Q: The target is a DUF4326 domain-containing protein from Massilia: MTSTTTPQRVQLSRKKGWRMPPNTISVARPGKWGNPFSVLPELAPGTPAGRYIAMPTVEEAVAAYRLWLQIDPAGQQVAQQAHASLRGHDLACWCRPGTPCHAQVLIDLVNA

The starting binder is a nanobody, numbered sequentially along its chain: DVQLVESGGGLVQPGGSLRLSCVASGFFMIFYNLGWVRQAPGKGLEWVSDIDPIGITEYADSVKGRFAISRDNAKNTLYLQMNRLKPEDTAVYYCARHSLPPGLDDDSEPMIAGQGTQVTVSS

A model of the two together, with the target as the first chain:
């Protein structure tokens, strides 16, 4: 039996006693669903790019993720996998409610 | 269908210059960290330079001040301007794209590189 309730963002917490709600998947970094576009603490020149692509702001990082999932062949593969794995689940990340977050990009993508 | 095709190598005298090009297909450069690596005869791969989507560049100490990396996103092409070339710069130069997928494992996705272009610096 499947629910038709709209999946929501959930904020992860390190508070004592906090538990992941049922039917909830983490999409936070460094996991498989994390946003590869990031505002890194050390955006100064000379910092190796590593696994993440530096962006000037959170808004730009989230916008880059949305576009990458839509148009880039590698992004489209991730989008397809997200559709198979994440649809119907609440998605958890560290972002404060109401702020830009890649979790909302994934919710919008997989439940449309 | 990801493809990187390097060109612009050749034989040049010490002190000379070359400009390498790398044309990419199968992905949009605007999303990726890109760079150059090289392999001198009988040696392993050596990192040369990287550029990120916002234009921040990084160079190995051995080439800093002599080489300049740039990109043209509209042409999906990466460049390496090499000036004041030394015999030590002799190598096959490869254009490379770094993997994007986030993950815990450094070996989860190998760097994608082209076939390479030979640069020979000799009197």
């Amino acid at each position: 039996m499947t629910s038709t309730t709209t999946p929501q963002r959930v904020q992860l917490s390190r508070k004592k006693g906090w538990r992941m709600p049922p039917n909830t998947i983490s999409v936070a970094r460094p996991g498989k669903w994390g946003n590869p576009f990031s505002v890194l603490p050390e955006l100064a020149p000379g910092t190796p790019a590593g696994r993440y692509i530096a962006m000037p702001t959170v808004e730009e990082a989230v916008a880059a993720y949305r576009l990458w999932l839509q148009i880039d062949p590698a992004g489209q593969q991730v989008a397809q996998q997200a559709h198979a794995s994440l649809r119907g689940h609440d998605l958890a990340c560290w972002c404060r409610p109401g702020t830009p977050c890649h979790a909302q990009v994934l919710i919008d993508l997989v439940n449309a | 269908d990801v493809q990187l095709v390097e060109s612009g190598g050749g034989l040049v005298q010490p002190g000379g210059s070359l400009r390498l090009s790398c044309v990419a297909s199968g992905f949009f450069m605007i999303f990726y960290n890109l760079g150059w690596v090289r392999q001198a005869p009988g040696k392993g791969l050596e990192w040369v330079s990287d550029i990120d989507p916002i234009g921040i560049t990084e160079y190995a100490d051995s080439v800093k001040g002599r080489f300049a990396i740039s990109r043209d996103n509209a042409k999906n092409t990466l460049y390496l301007q090499m000036n004041r070339l030394k015999p030590e710069d002799t190598a096959v130069y490869y254009c490379a794209r770094h993997s994007l997928p986030p993950g815990l494992d450094d070996d989860s996705e190998p760097m994608i590189a082209g076939q390479g272009t030979q640069v020979t610096v000799s009197s």

Where do they meet?

A: On the target's helical residues around W68, I71 and D72, and its loops around F37 and I53. The structures and outcomes discussed here are all computed, not measured. Each trial mutates the template, meaning the best binder so far.

Q: I'm tempted to drop F31T with Y32V from the panel. Would I miss a better binder?

A: No, predicted binding declines sharply. In the template, F31 packs against target F37, L67, W68, I71 and D72, while Y32 hydrogen-bonds to target W68 and D72. The variant cannot be placed reliably, and either mutation could be responsible.

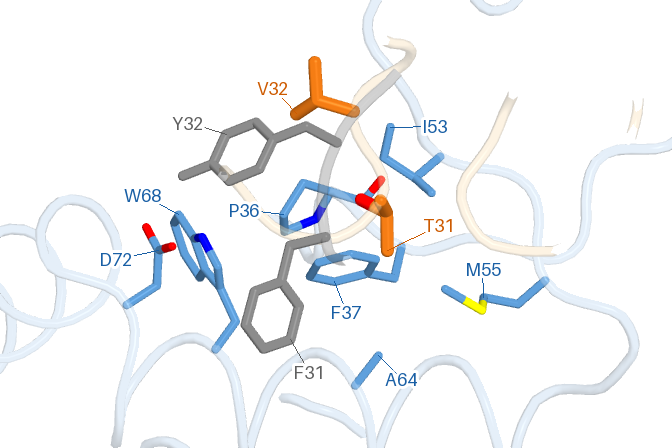
F31T and Y32V overlaid on the template's pose near target F37, W68 and D72, with old side chains gray, new ones orange and target residues blue. Here and below, any dashes link polar atoms that lie close in one sampled model; the text goes by what most predictions agree on, which may be fewer bonds.

Q: Suppose F31H and L104W were introduced. What would happen to binding?

A: It is predicted to weaken greatly, and no dependable pose emerges. Binder L104 has no steady contact to lose, so the polar histidine may suit F31's hydrophobic patch poorly, though the tryptophan could also interfere.

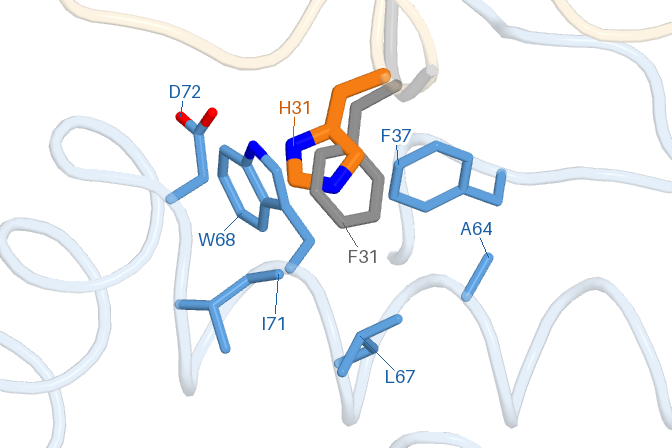
F31H overlaid on the template's pose, beside target F37, L67 and W68.

Q: Suppose someone swapped in N33L and I56L. Would that be an upgrade?

A: No, a predicted downgrade. Binder position 33 trades target I53 for A49, and position 56 has no steady contact either way. Binder I54 gains packing on target M55, so the contacts don't readily explain the decline.

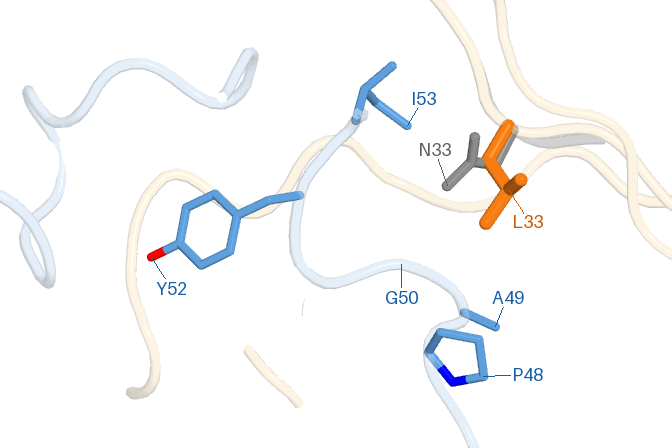
N33L near target A49, G50, Y52 and I53.

Q: Does P102Y make this a better binder?

A: Yes, it is predicted to, and it joins the template. The proline rests on target P36 and Y52, whereas the tyrosine reaches W68 and V78. Its larger ring plausibly covers more of that hydrophobic helical surface.

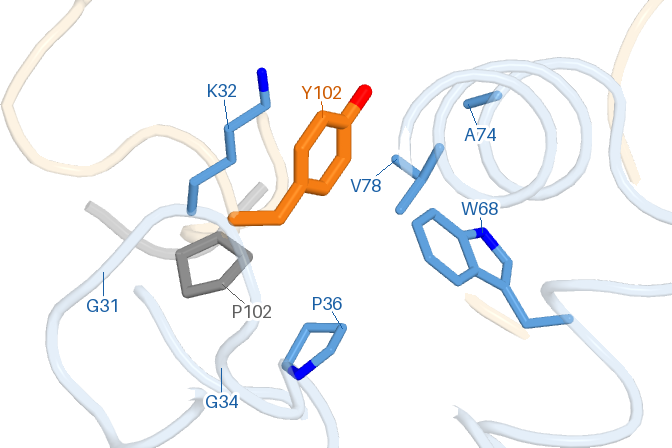
P102Y with target P36, W68 and V78.

Q: Would I miss a better binder by dropping N33L on its own?

A: No, modelled binding declines. Asparagine packs against target I53, which leucine only grazes, although binder F28 gains contact with target D72. A small polar side chain may fit this loop better.

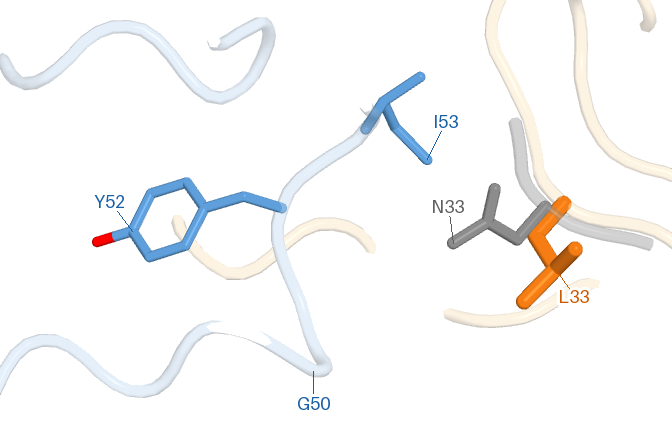
N33L beside target G50, Y52 and I53.

Q: What would happen if F28R and Y32F were introduced?

A: Expected binding falls steeply, with no reliable pose. Binder F28 loses the ring that lies on target I71, and Y32 loses the hydroxyl suited to bonding with target W68 and D72. The trial cannot separate these losses.

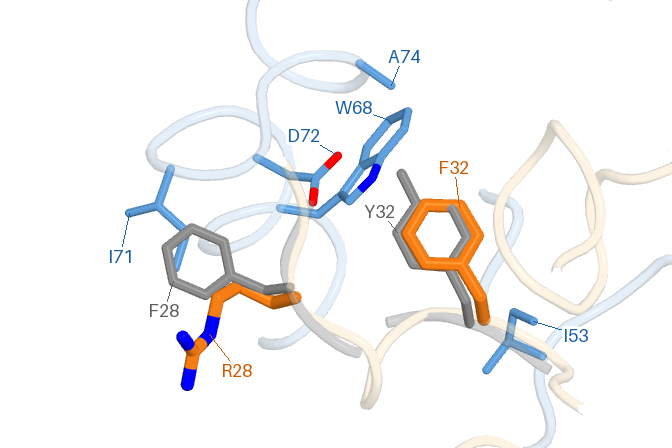
F28R and Y32F overlaid on the template's pose, near target W68, I71 and D72.

Q: Would swapping in F31G and S99G be an upgrade?

A: No, a large predicted downgrade, and the binder's placement becomes uncertain. Binder S99 has no stable contact, while F31G removes a well-packed ring. That loss is the likelier cause, but two glycines could also loosen the loops.

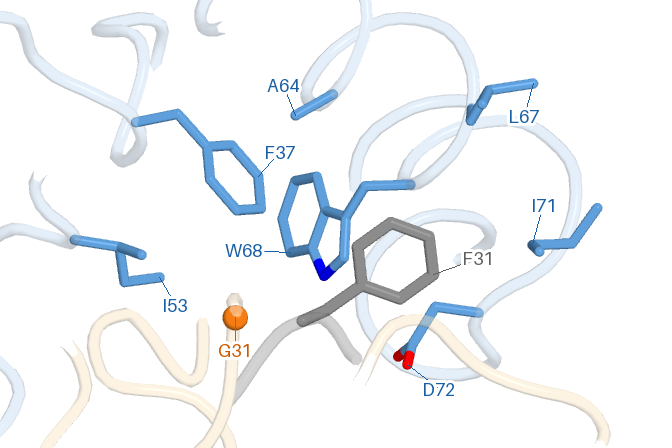
F31G amid target F37, L67, W68 and I71.

Q: Does L100Y make a better binder?

A: No, a far worse one in the prediction. Leucine sits against target I53 and W68, tyrosine finds no lasting contact, and binder P101 loses target Y52. The ring may be too bulky for that space.

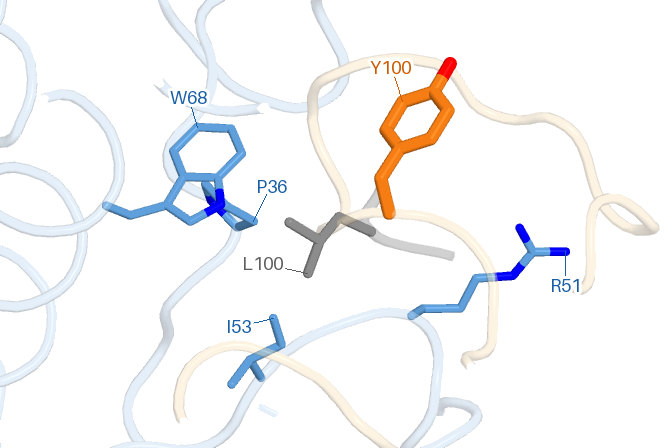
L100Y near target I53 and W68.

Q: I'm tempted to drop L104I. Would I miss anything?

A: Yes, keep it: predicted binding improves, and it enters the template. Leucine by now touches target P30, whereas isoleucine packs on W68. Binder Y102 picks up target P30, and binder F28 adds target D72. Both side chains are hydrophobic, so shape probably makes the difference.

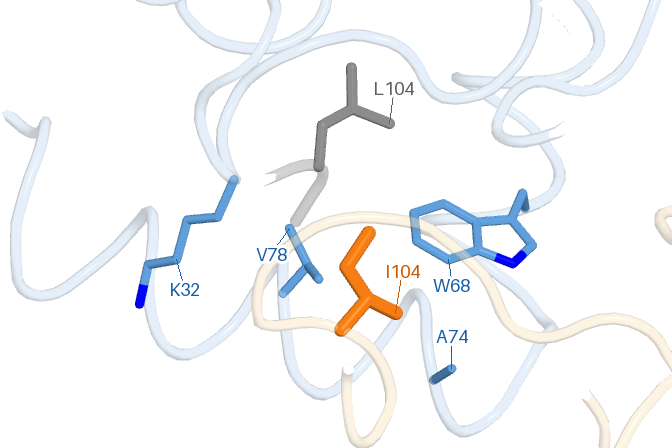
L104I near target K32, W68 and V78, with the old binder overlaid on the new pose.

Q: Suppose M111R were introduced. What then?

A: Little change is predicted, so the template stays. Neither side chain steadily touches the target. Elsewhere, binder N33, I54 and I104 gain packing, while binder D107 loses a salt bridge to target R51, and these shifts may cancel.

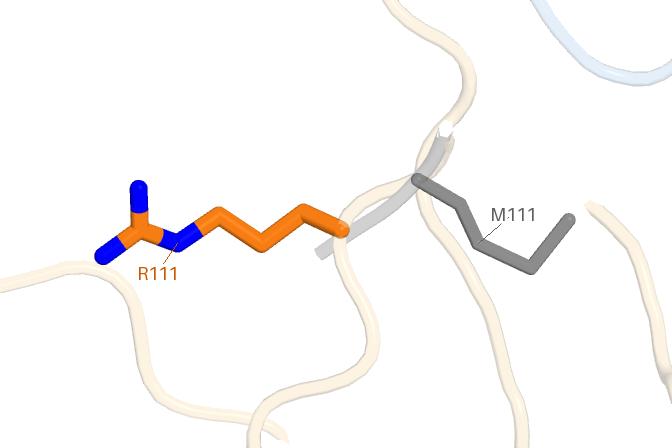
M111R, with no target residue close enough to draw.

Q: Would F28Y with P101D be an upgrade?

A: No, a big downgrade in modelled binding. Binder position 28 keeps its contacts, and position 101 stays on target R51 and Y52, adding a backbone hydrogen bond to R51. Nearby contacts rearrange, with binder I104 losing target W68. Aspartate may lack the stiffness proline gives this loop, but the mixed contacts leave the cause open.

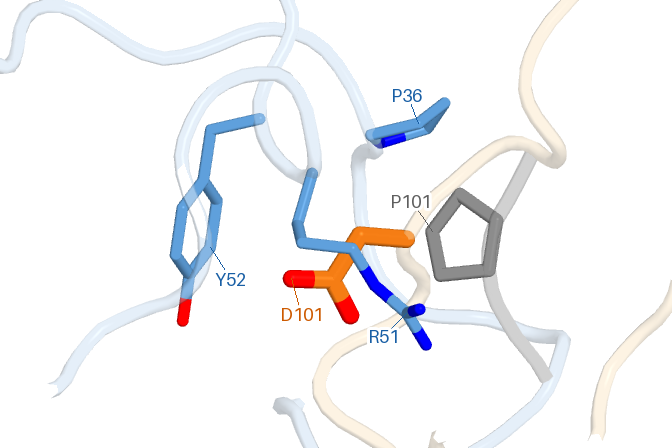
P101D beside target P36, R51 and Y52.

Q: Do G26R and F31G make a better binder?

A: No, it is predicted to be much worse, with no trustworthy pose. Binder G26 only brushes target P73, while F31's packing is again removed. That points toward the missing ring without clearing the arginine.

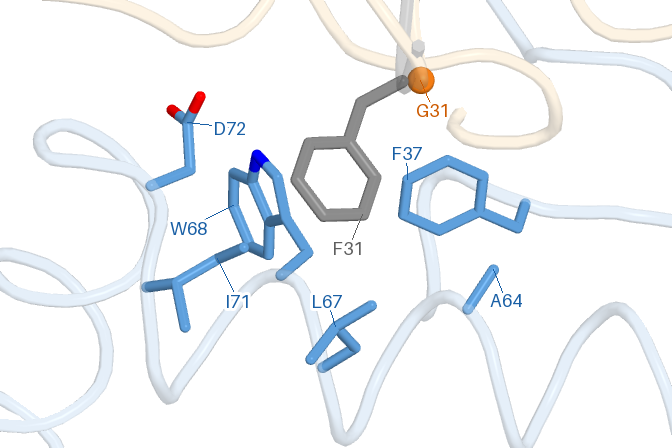
F31G overlaid on the template's pose, near target F37, W68 and I71.

Q: Would leaving out F27G mean missing a better binder?

A: No, computed binding drops heavily. Either residue merely skims target D72 and P73, yet binder F28, Y102 and I104 lose packing on target D72, P30 and W68, respectively. The phenylalanine may support the binder's own shape.

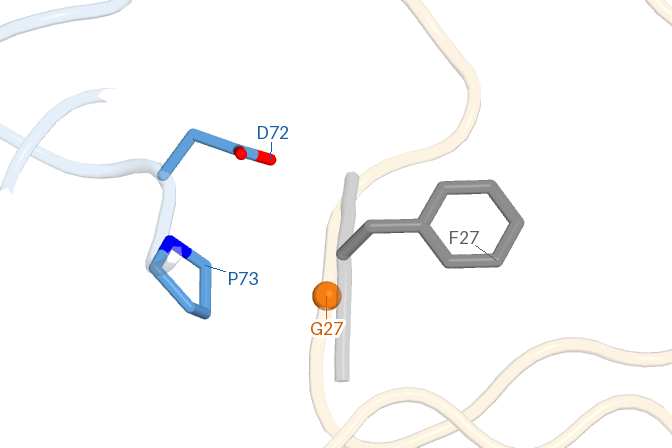
F27G next to target D72 and P73.

Q: What would introducing D52V and D105E do?

A: Binding is expected to improve, and both pass into the template. At position 52, aspartate hardly reaches target A54, whereas valine packs on L43. Position 105 has no steady contact either way. Binder N33 gains target A49 and binder W47 gains target G46 and T47, though binder L100 loses target I53. Trading a charge for a hydrophobic group plausibly suits this loop, but neither mutation is tested alone.

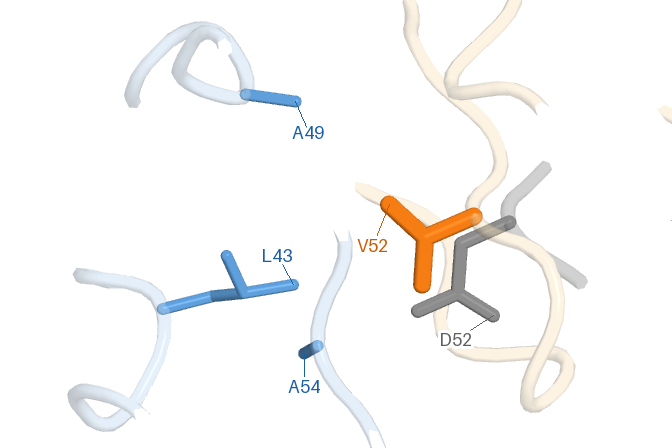
D52V with target L43, A49 and A54.

Q: Suppose someone swapped in N33I. An upgrade?

A: No, a severe predicted downgrade. In this template, asparagine packs on target A49 and hydrogen-bonds to the backbone of G50 and Y52. Isoleucine's side chain cannot make those bonds and only grazes target R51 and Y52. Binder W47 and D50 also lose loop contacts. As with leucine, a hydrophobic replacement seems ill-suited here.

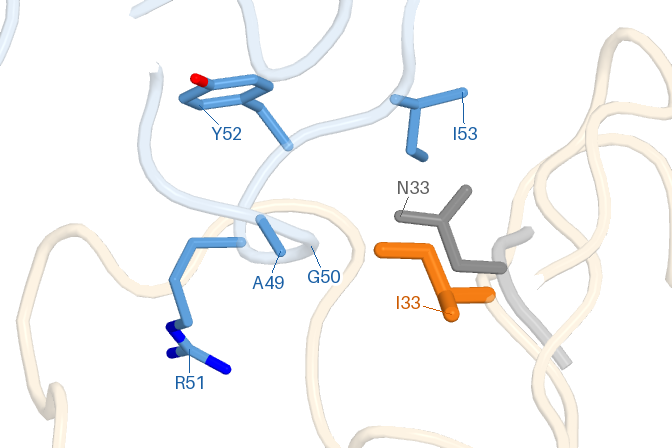
N33I beside target A49, G50, R51 and Y52.

Q: Do F31L and D106E make a better binder?

A: No, predicted binding is far poorer. Leucine keeps target F37 and W68 but loses L67, I71 and D72, and binder W47 and E58 lose loop contacts. Position 106 has no stable contact before or after, which suggests, without proving, that leucine is too small.

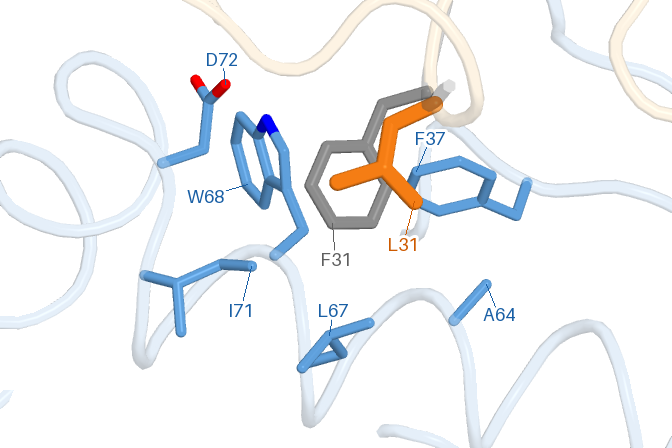
F31L among target F37, L67, W68, I71 and D72.

Q: I'm tempted to drop H98V with L100K. Would I miss a better binder?

A: No, predicted binding declines greatly and the pose shifts. Histidine hydrogen-bonds to the backbone of target A49, while valine just packs on G50. Lysine keeps neither leucine's packing on target W68 nor its backbone hydrogen bond to R51, and binder W47 leaves the target loop. The lost polar group, the added charge or both could be responsible.

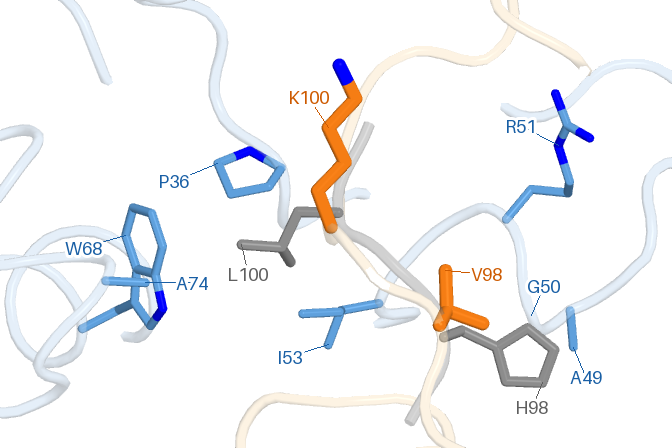
H98V and L100K near target A49, G50, R51 and W68.

Q: Which design ranks best overall?

A: The one carrying D52V, P102Y, L104I and D105E. It is predicted to bind far better than the start, with a confidently modelled interface: DVQLVESGGGLVQPGGSLRLSCVASGFFMIFYNLGWVRQAPGKGLEWVSDIVPIGITEYADSVKGRFAISRDNAKNTLYLQMNRLKPEDTAVYYCARHSLPYGIEDDSEPMIAGQGTQVTVSS

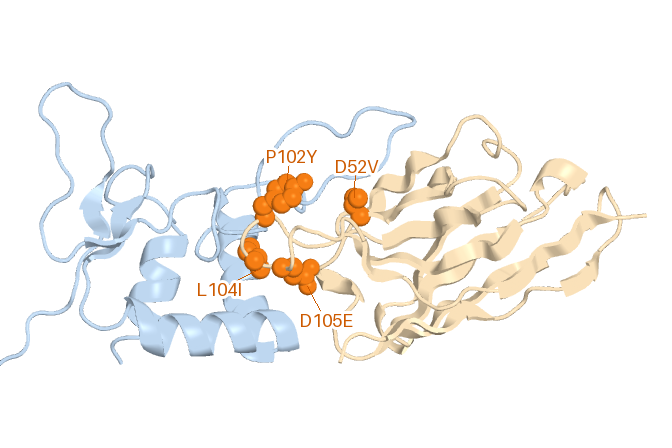
The final complex, with the target pale blue, the binder pale orange and side chains that differ from the start as orange spheres.

Q: What does this target want from a binder?

A: The predictions favor hydrophobic cover around target W68: phenylalanine at binder position 31, leucine at 100 and isoleucine at 104. Beside them, binder F28 packs on target I71, and binder Y32 hydrogen-bonds to target W68 and D72. Tyrosine is preferred to proline at 102, though it ends up against target R51.

Along the target loop from L43 to Y52, they favor polar binder residues that bond to backbone, namely N33, D50, E58 and H98, with packing from W47, V52 and P101. They argue against hydrophobic replacements at 33, tyrosine at 100 and glycine at 27, and every variant that gives up F31 fares far worse, albeit always alongside another mutation.